The target was a BON domain-containing protein from Armatimonadota.

Target sequence: MVDQKDVRGLRTARTEMSKRGIDIARSDLQLRHGVLMVRGVIVPMPGSNISDVKIEMDHIARLLRQKPEIREVILDCKYQ

Starting nanobody, numbered sequentially along the chain: QVQLVESGGGLVQAGGSLRLSCAASGRTLRRYSMGWFRQAPGKERDIVAAIFIDRGRIYYADSVKGRFTISRDNAKNTVYLQMNSLKPEDTAVYYCNAFLVDSSGGYRINSWGQGTQVTVSS

Predicted structure:
Amino acid sequence: MVDQKDVRGLRTARTEMSKRGIDIARSDLQLRHGVLMVRGVIVPMPGSNISDVKIEMDHIARLLRQKPEIREVILDCKYQ
Amino acid sequence: QVQLVESGGGLVQAGGSLRLSCAASGRTLRRYSMGWFRQAPGKERDIVAAIFIDRGRIYYADSVKGRFTISRDNAKNTVYLQMNSLKPEDTAVYYCNAFLVDSSGGYRINSWGQGTQVTVSS
């Protein structure tokens, strides 16, 4: 079941992660009724200024919870 | 970290009821968000219901609203999922998990256990 608010929120999440230096190619994101599940592998983009990708992803999760389409962010991912 | 053990699964006819339990050891659950998840064969594990620590918000997936009830008994360090009006589509392995809130504000799932099988026959 696809909610248009979830579609917009998923696009927002991918965009925010990319802008902040996360390589999203190996990530797996699902957003259902405002609950974002982040799965897969989270890695920094080459050349990014990320010293600890886990800490950066936690920061991104906090920012995403402030978006109107995202109520909660659940991190179930691996970091490289 | 908190250790969680799911129980209460089984075989039930459509229209029936089951109550799943998630008992915690190691740490008290009262400062954790808690959730029930399920994984049907060939599908991703998906959230079914959750009690989030932020204002005690309760979430239900649309497919279970009105039929399932999540509850918490902090004295017993246990979370429950009451499942009524069960359908064959509810057949799955059910997992419970605690959401850890990092200092940076995201919810992080602890490690997954083995789950408890629920099978609903027609």

All structures here were computed, and the effect of each mutation was read from those predictions rather than measured.

Gly106→Ala, in the binder's CDR3, was predicted to improve binding. The glycine had only grazed the target's Asp58, whereas alanine rested against Leu75 on a target strand. The added methyl group probably supplied a little hydrophobic contact, and it may also have steadied the loop. Over in CDR2, the binder's Arg55 gained hydrogen bonds to the backbone of target Arg65 and Arg71, at the price of lying near the positive charge of Arg65. This variant became the template.

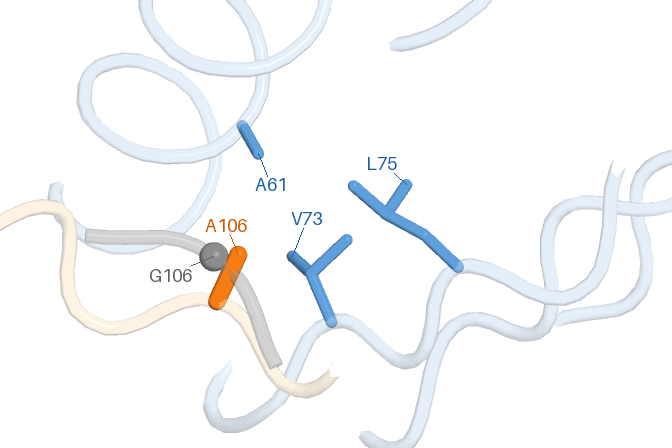
Gly106→Ala beside target Ala61, Val73 and Leu75, with the old side chain in gray, the new one in orange and the target's residues in blue. Throughout, dashed lines are the polar contacts of just the one model drawn; the text goes by what most predictions agree on, which may be fewer bonds.

With Phe52→Arg + Ser103→Ala, predicted binding was severely impaired, and the variant could not be placed reliably on the target. In the template, Phe52 of CDR2 lay across the target's strand residues Val35, Glu72 and Ile74, while Ser103 of CDR3 had little contact with target Arg62. Arginine might in principle pair with Glu72, but it is a poor substitute for a flat ring over valine and isoleucine. That made position 52 the likelier culprit, although the two mutations were not separated.

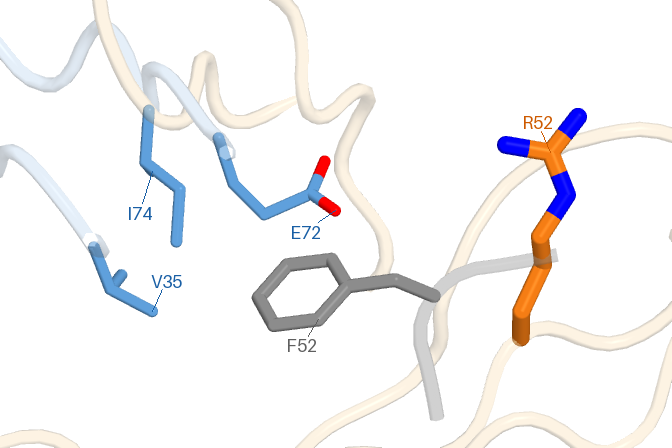
Phe52→Arg, overlaid on the template's pose, with target Val35, Glu72 and Ile74.

Phe52→Tyr + Arg57→Ser, both in CDR2, was also predicted to impair binding greatly and gave no dependable model of the complex. Tyrosine kept the ring at position 52 but added a hydroxyl, which may have been hard to accommodate on that largely nonpolar patch. The binder's Arg57 had hydrogen-bonded to the backbone of target His33 while sitting close to the like-charged Arg71. Serine removed that charge but was perhaps too short to reach His33. Either mutation could have been responsible.

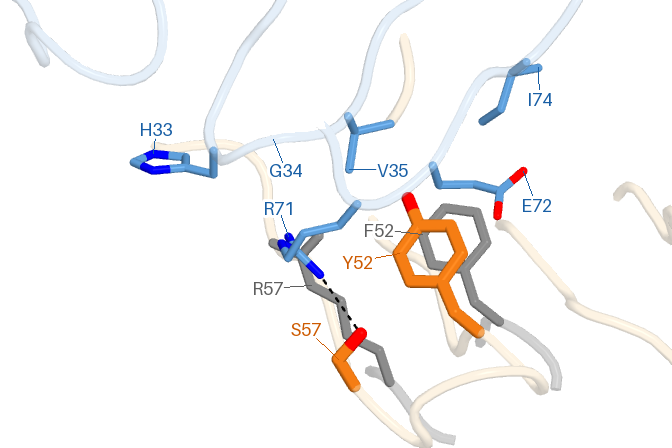
Phe52→Tyr + Arg57→Ser near target His33, Val35, Arg71, Glu72 and Ile74.

A large loss of binding was predicted for Phe99→Val + Ile109→Arg in CDR3, and the binding mode became uncertain. The binder's Phe99 had made only slight contact with target Ile74. Its Ile109 had leaned on Ile74 and Asp76 and formed a backbone hydrogen bond with Leu75, as neighboring strands do in a sheet. Together the mutations withdrew hydrophobic cover from Ile74, and any attraction between the new arginine and Asp76 apparently did not compensate.

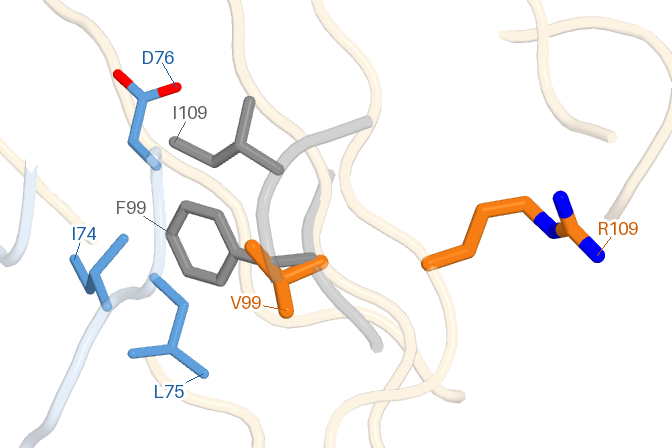
Phe99→Val + Ile109→Arg, superimposed on the template's pose, beside target Ile74, Leu75 and Asp76.

Phe99→Ser alone was enough to impair predicted binding sharply, again leaving no trustworthy pose. The ring's marginal contact with target Ile74 did not explain so large an effect. Phe99 sat at the base of CDR3 and may have supported the loop's shape in a way that a small polar residue could not.

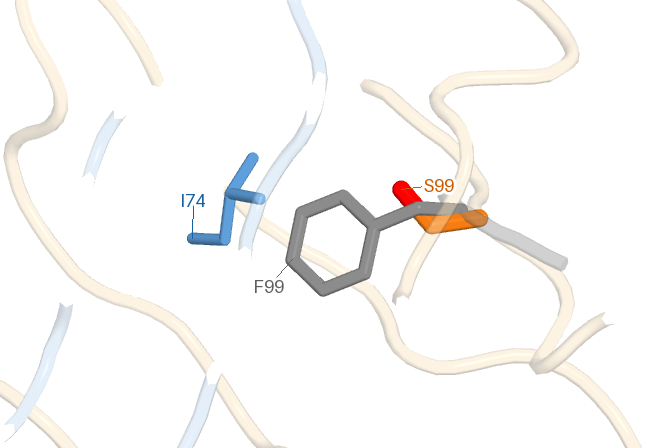
Phe99→Ser next to target Ile74.

Tyr107→Phe, in CDR3, was predicted to impair binding heavily, with no convincing placement on the target. The binder's Tyr107 had hydrogen-bonded to target Glu72, rested on Glu72 and Ile74, and paired through its backbone with Val73 and Leu75. Phenylalanine differed only in lacking the hydroxyl. One reading was that a large ring beside the charged Glu72 was poorly suited to this template without a polar tip, which need not apply to side chains of other shapes.

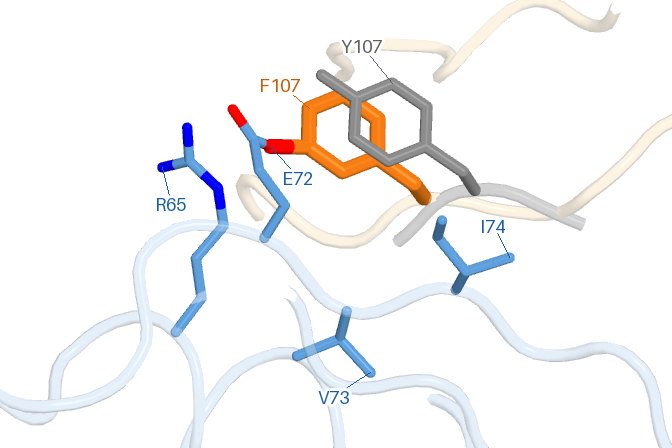
Tyr107→Phe among target Arg65, Glu72, Val73 and Ile74.

For the CDR3 variant Asp102→Gly + Ala106→Gly + Ile109→Val, the prediction was a major impairment of binding and an unresolved pose. Removing the binder's Asp102 should have eased repulsion from target Asp58. However, the variant also gave up the methyl group that met target Leu75 and shortened the side chain lying on Ile74 and Asp76. Less nonpolar surface and a floppier loop plausibly outweighed the electrostatic relief, though no single mutation could be blamed.

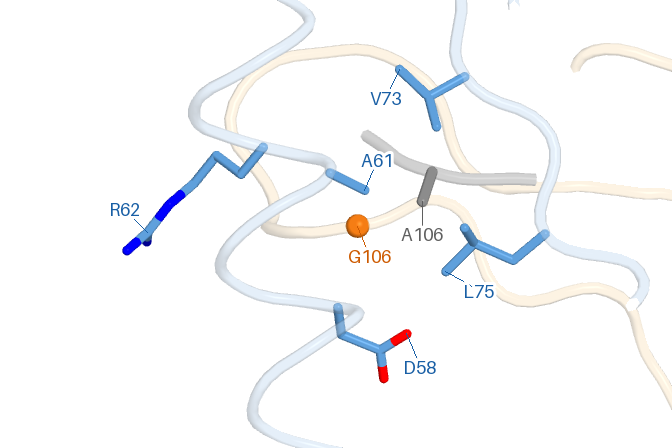
The Ala106→Gly mutation, with target Asp58, Ala61, Arg62, Val73 and Leu75.

Gly105→Ser was predicted to impair binding markedly, and this variant too lacked a credible pose. The backbone of Gly105, in CDR3, had hydrogen-bonded to Arg65 on the target's helix. Serine can form the same backbone bond, so the problem more likely lay in a lack of room for a side chain, or in a loop conformation that favored glycine.

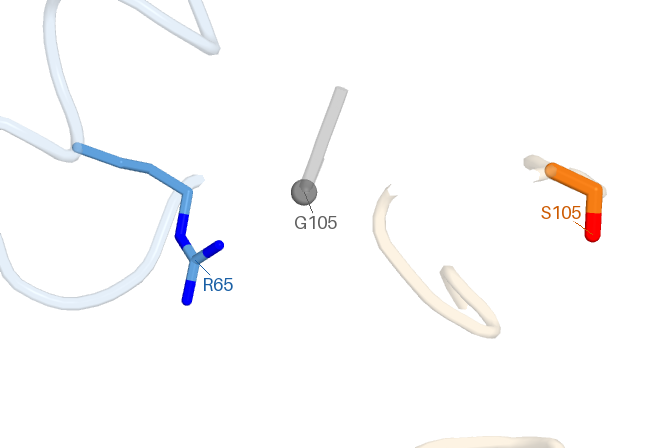
Gly105→Ser, laid onto the template's pose, beside target Arg65.

Arg57→Tyr + Tyr107→Leu improved predicted binding. In CDR2, Tyr57 preserved the hydrogen bond to the backbone of target His33 and lay against Arg71, turning a close approach of positive charges into a packing contact. In CDR3, Leu107 lost the contacts with target Glu72 but kept the backbone pairing with Val73 and Leu75 and the contact with Ile74. The binder's framework residue Ile47 also met target Met37. The hydrogen bond from position 107 to Glu72 was therefore dispensable here, either because leucine fitted differently from phenylalanine or because Tyr57 made up for it. Both mutations were carried forward.

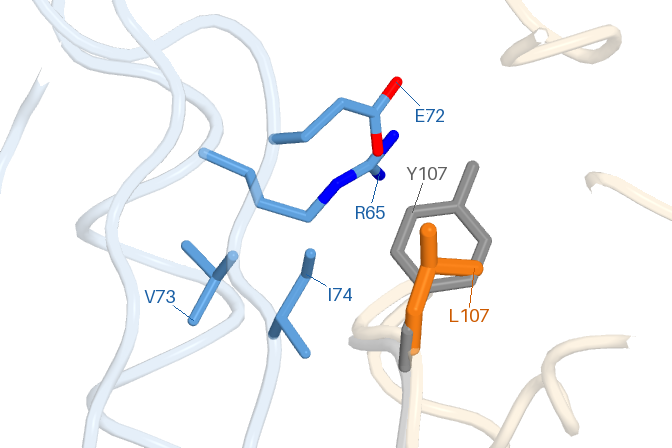
The Tyr107→Leu mutation, with target Arg65, Glu72, Val73 and Ile74.

Asp54→Thr, in CDR2, left predicted binding essentially unchanged. The aspartate's salt bridge with target Arg65 gave way to a faint contact with Glu72, and the binder shifted. Its framework residues gained contacts, Phe37 with target Met37 and Ile74, and Glu44 with target Arg39. Meanwhile the binder's Tyr57 lost its bond to His33, Ser104 left target Arg62, and Asp102 moved away from the repelling Asp58. These changes seemed to cancel, and the template was kept.

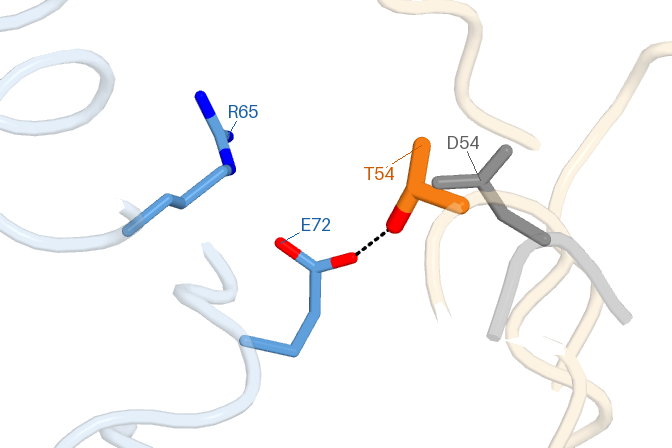
Asp54→Thr near target Arg65 and Glu72.

Binding was predicted to be impaired by Leu107→Tyr + Ile109→Ser. The restored tyrosine lay on target Glu72 and Ile74 and retained the backbone pairing, but did not regain its hydrogen bond to Glu72. Ser109 hydrogen-bonded to target Asp76 and the Leu75 backbone, yet no longer covered Ile74. Among other rearrangements, the binder's framework Asp46 lost a salt bridge with target Arg39. The result suggested that exposed polar bonds were a poor trade for the isoleucine's hydrophobic contact, although the tyrosine may have contributed.

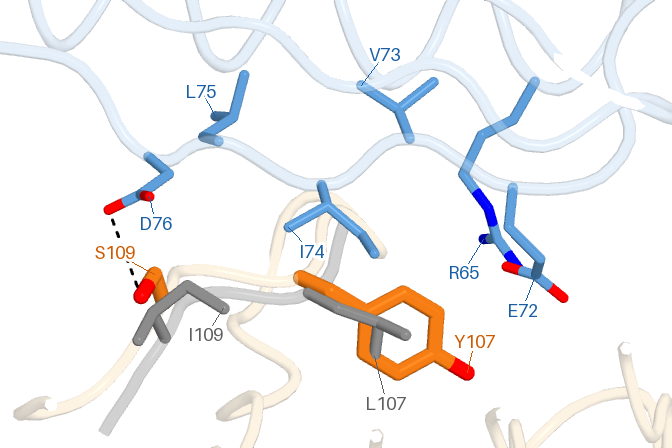
Leu107→Tyr + Ile109→Ser along target Glu72, Val73, Ile74, Leu75 and Asp76, with Arg65 also drawn.

Phe52→Leu was predicted to impair binding substantially. Leucine still reached target Glu72 but not Val35 or Ile74, and the binder's framework Asp62 stopped packing against target His33. As a lone mutation, it indicated that hydrophobicity was not sufficient at position 52. The breadth of the phenyl ring seemed necessary to span this patch.

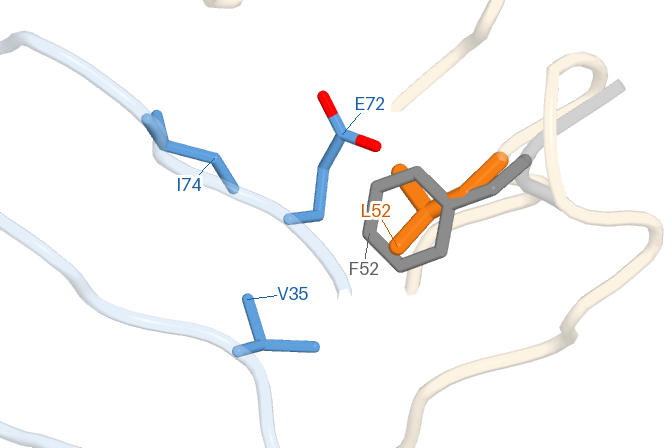
Phe52→Leu facing target Val35, Glu72 and Ile74.

The CDR3 pair Asp102→Leu + Arg108→Tyr was predicted to improve binding. Leu102 packed against target Asp58, where the aspartate had brought an opposing negative charge. Tyr108 kept the contact with target Leu75 and shed both the arginine's salt bridge to Asp58 and its repulsion from Lys54. The binder's Ser103 now hydrogen-bonded to Asp58, while Gly105 and Tyr57 lost their bonds to target Arg65 and His33. Relief of like-charge contacts was a plausible source of the gain, but it could not be assigned to either mutation. This variant became the template.

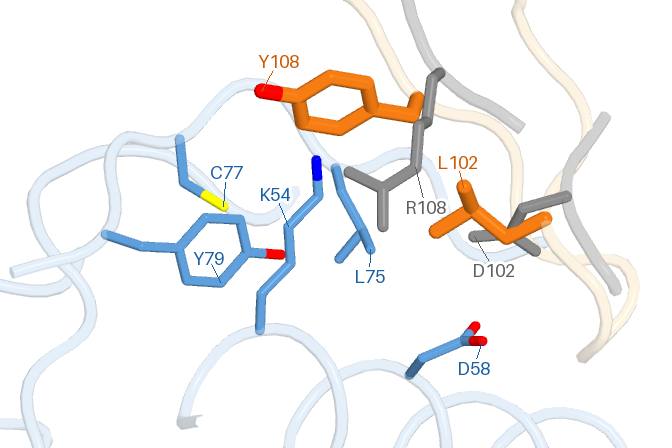
Asp102→Leu + Arg108→Tyr near target Lys54, Asp58, Leu75 and Tyr79.

Phe52→Tyr + Phe99→Leu + Ser104→Arg greatly impaired predicted binding, and no reliable pose emerged. It altered two binder phenylalanines that lay on target Ile74, both already sensitive to substitution. In CDR3, Ser104 had nestled against the target helix at Asp58, Ala61 and Arg62, with hydrogen bonds to Asp58 and, through backbone, to Arg65. An arginine there risked both crowding and repulsion from the target's arginines. Any of the three mutations might have caused the loss.

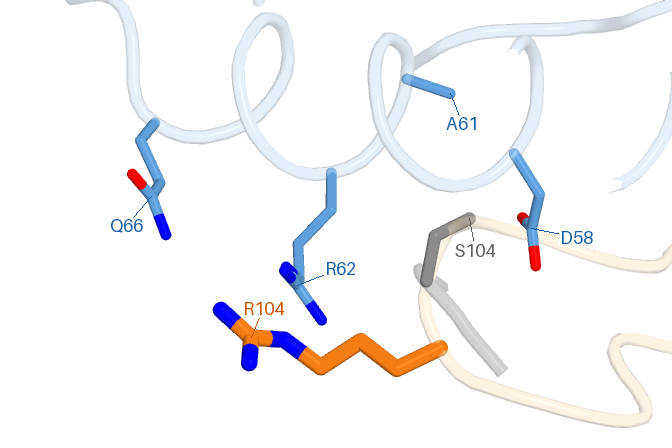
The Ser104→Arg mutation, overlaid on the template's pose, with target Asp58, Ala61, Arg62 and Gln66.

An improvement in binding was predicted for Asp54→Thr + Ala106→Val + Tyr108→Arg. This time the binder's Thr54 hydrogen-bonded to target Arg65, replacing the salt bridge. Val106 reached target Ala61, Val73 and Leu75, where alanine in the template had met only Val73, and so appeared to fill the nonpolar space between helix and strand more fully. Arg108 restored the salt bridge to target Asp58 and lay along Lys54 and Leu75, despite the like charge of Lys54. The binder's Ser103 and Ser104 gave up their hydrogen bonds to Asp58, while Asp46 formed a salt bridge with target Arg32 and Tyr57 recovered its bond to His33. Thr54 had been neutral on an earlier template, which pointed tentatively to the CDR3 mutations. All three were carried forward.

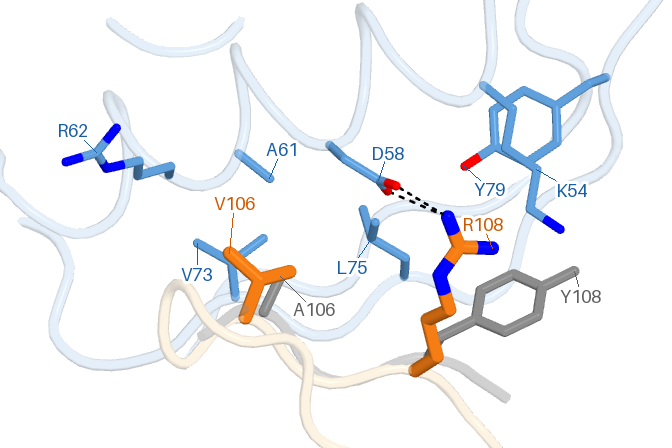
Ala106→Val + Tyr108→Arg among target Lys54, Asp58, Ala61, Val73 and Leu75.

Arg108→Phe was predicted to impair binding severely. The ring kept the contact with target Leu75 but lost the Asp58 salt bridge and the packing on Lys54, and a new hydrogen bond from the binder's Thr54 to target Glu72 did not make up the difference. Tyrosine had been accepted at position 108 earlier, but it carried a hydroxyl, and the binder's Ser103 and Ser104 were then bonded to Asp58. The target's Asp58 may therefore have needed a polar partner from somewhere in CDR3.

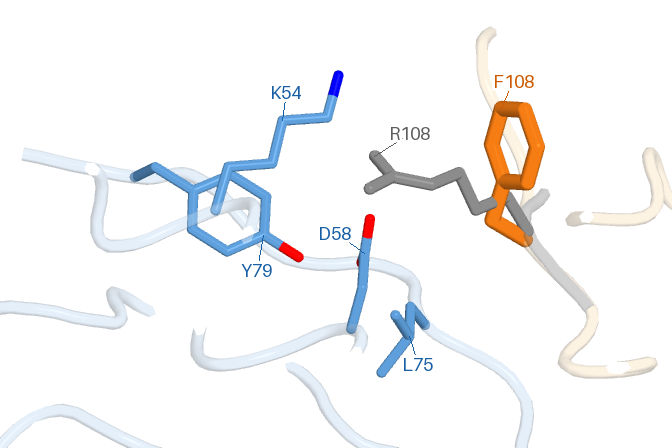
Arg108→Phe beside target Lys54, Asp58, Leu75 and Tyr79.

The best design overall differed from the starting nanobody by Asp54→Thr + Arg57→Tyr + Asp102→Leu + Gly106→Val + Tyr107→Leu. It was predicted to bind far better than the start, and its interface was modelled with confidence.

Best design: QVQLVESGGGLVQAGGSLRLSCAASGRTLRRYSMGWFRQAPGKERDIVAAIFITRGYIYYADSVKGRFTISRDNAKNTVYLQMNSLKPEDTAVYYCNAFLVLSSGVLRINSWGQGTQVTVSS

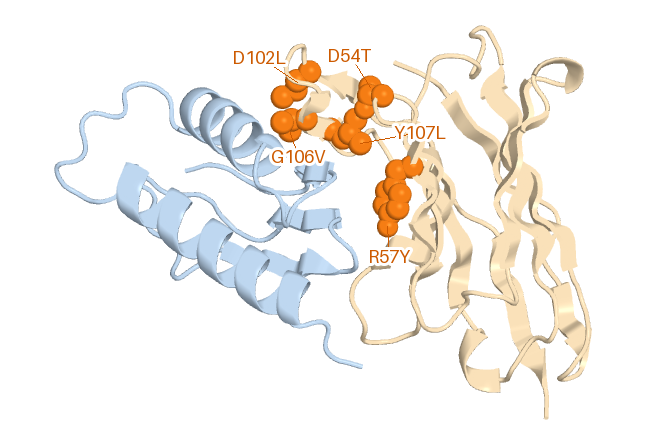
The whole complex, with the target in pale blue, the binder in pale orange and the side chains that differ from the start as orange spheres.

The predictions favored a binder whose CDR3 backbone, at positions 107 and 109, paired with the target strand at Val73 and Leu75, and whose hydrophobic side chains surrounded target Ile74. Phe52, Phe99, Leu107 and Ile109 provided that cover, and every variant that altered Phe52, Phe99 or Ile109 fared worse, although Ile109 was never changed alone. Toward the target's helix, the preferred arrangement was glycine at 105, a small serine at 104, valine at 106 against Ala61, Val73 and Leu75, and Arg108 paired with Asp58. Uncharged side chains were favored where like charges had met, with Leu102 beside target Asp58 and Tyr57 against target Arg71, though each was introduced alongside another mutation. Position 54 accepted either aspartate or threonine near target Arg65. The predictions argued against shrinking or adding polarity to the side chains at 52, 99 and 109, giving position 105 a side chain, and placing phenylalanine at 107 or 108.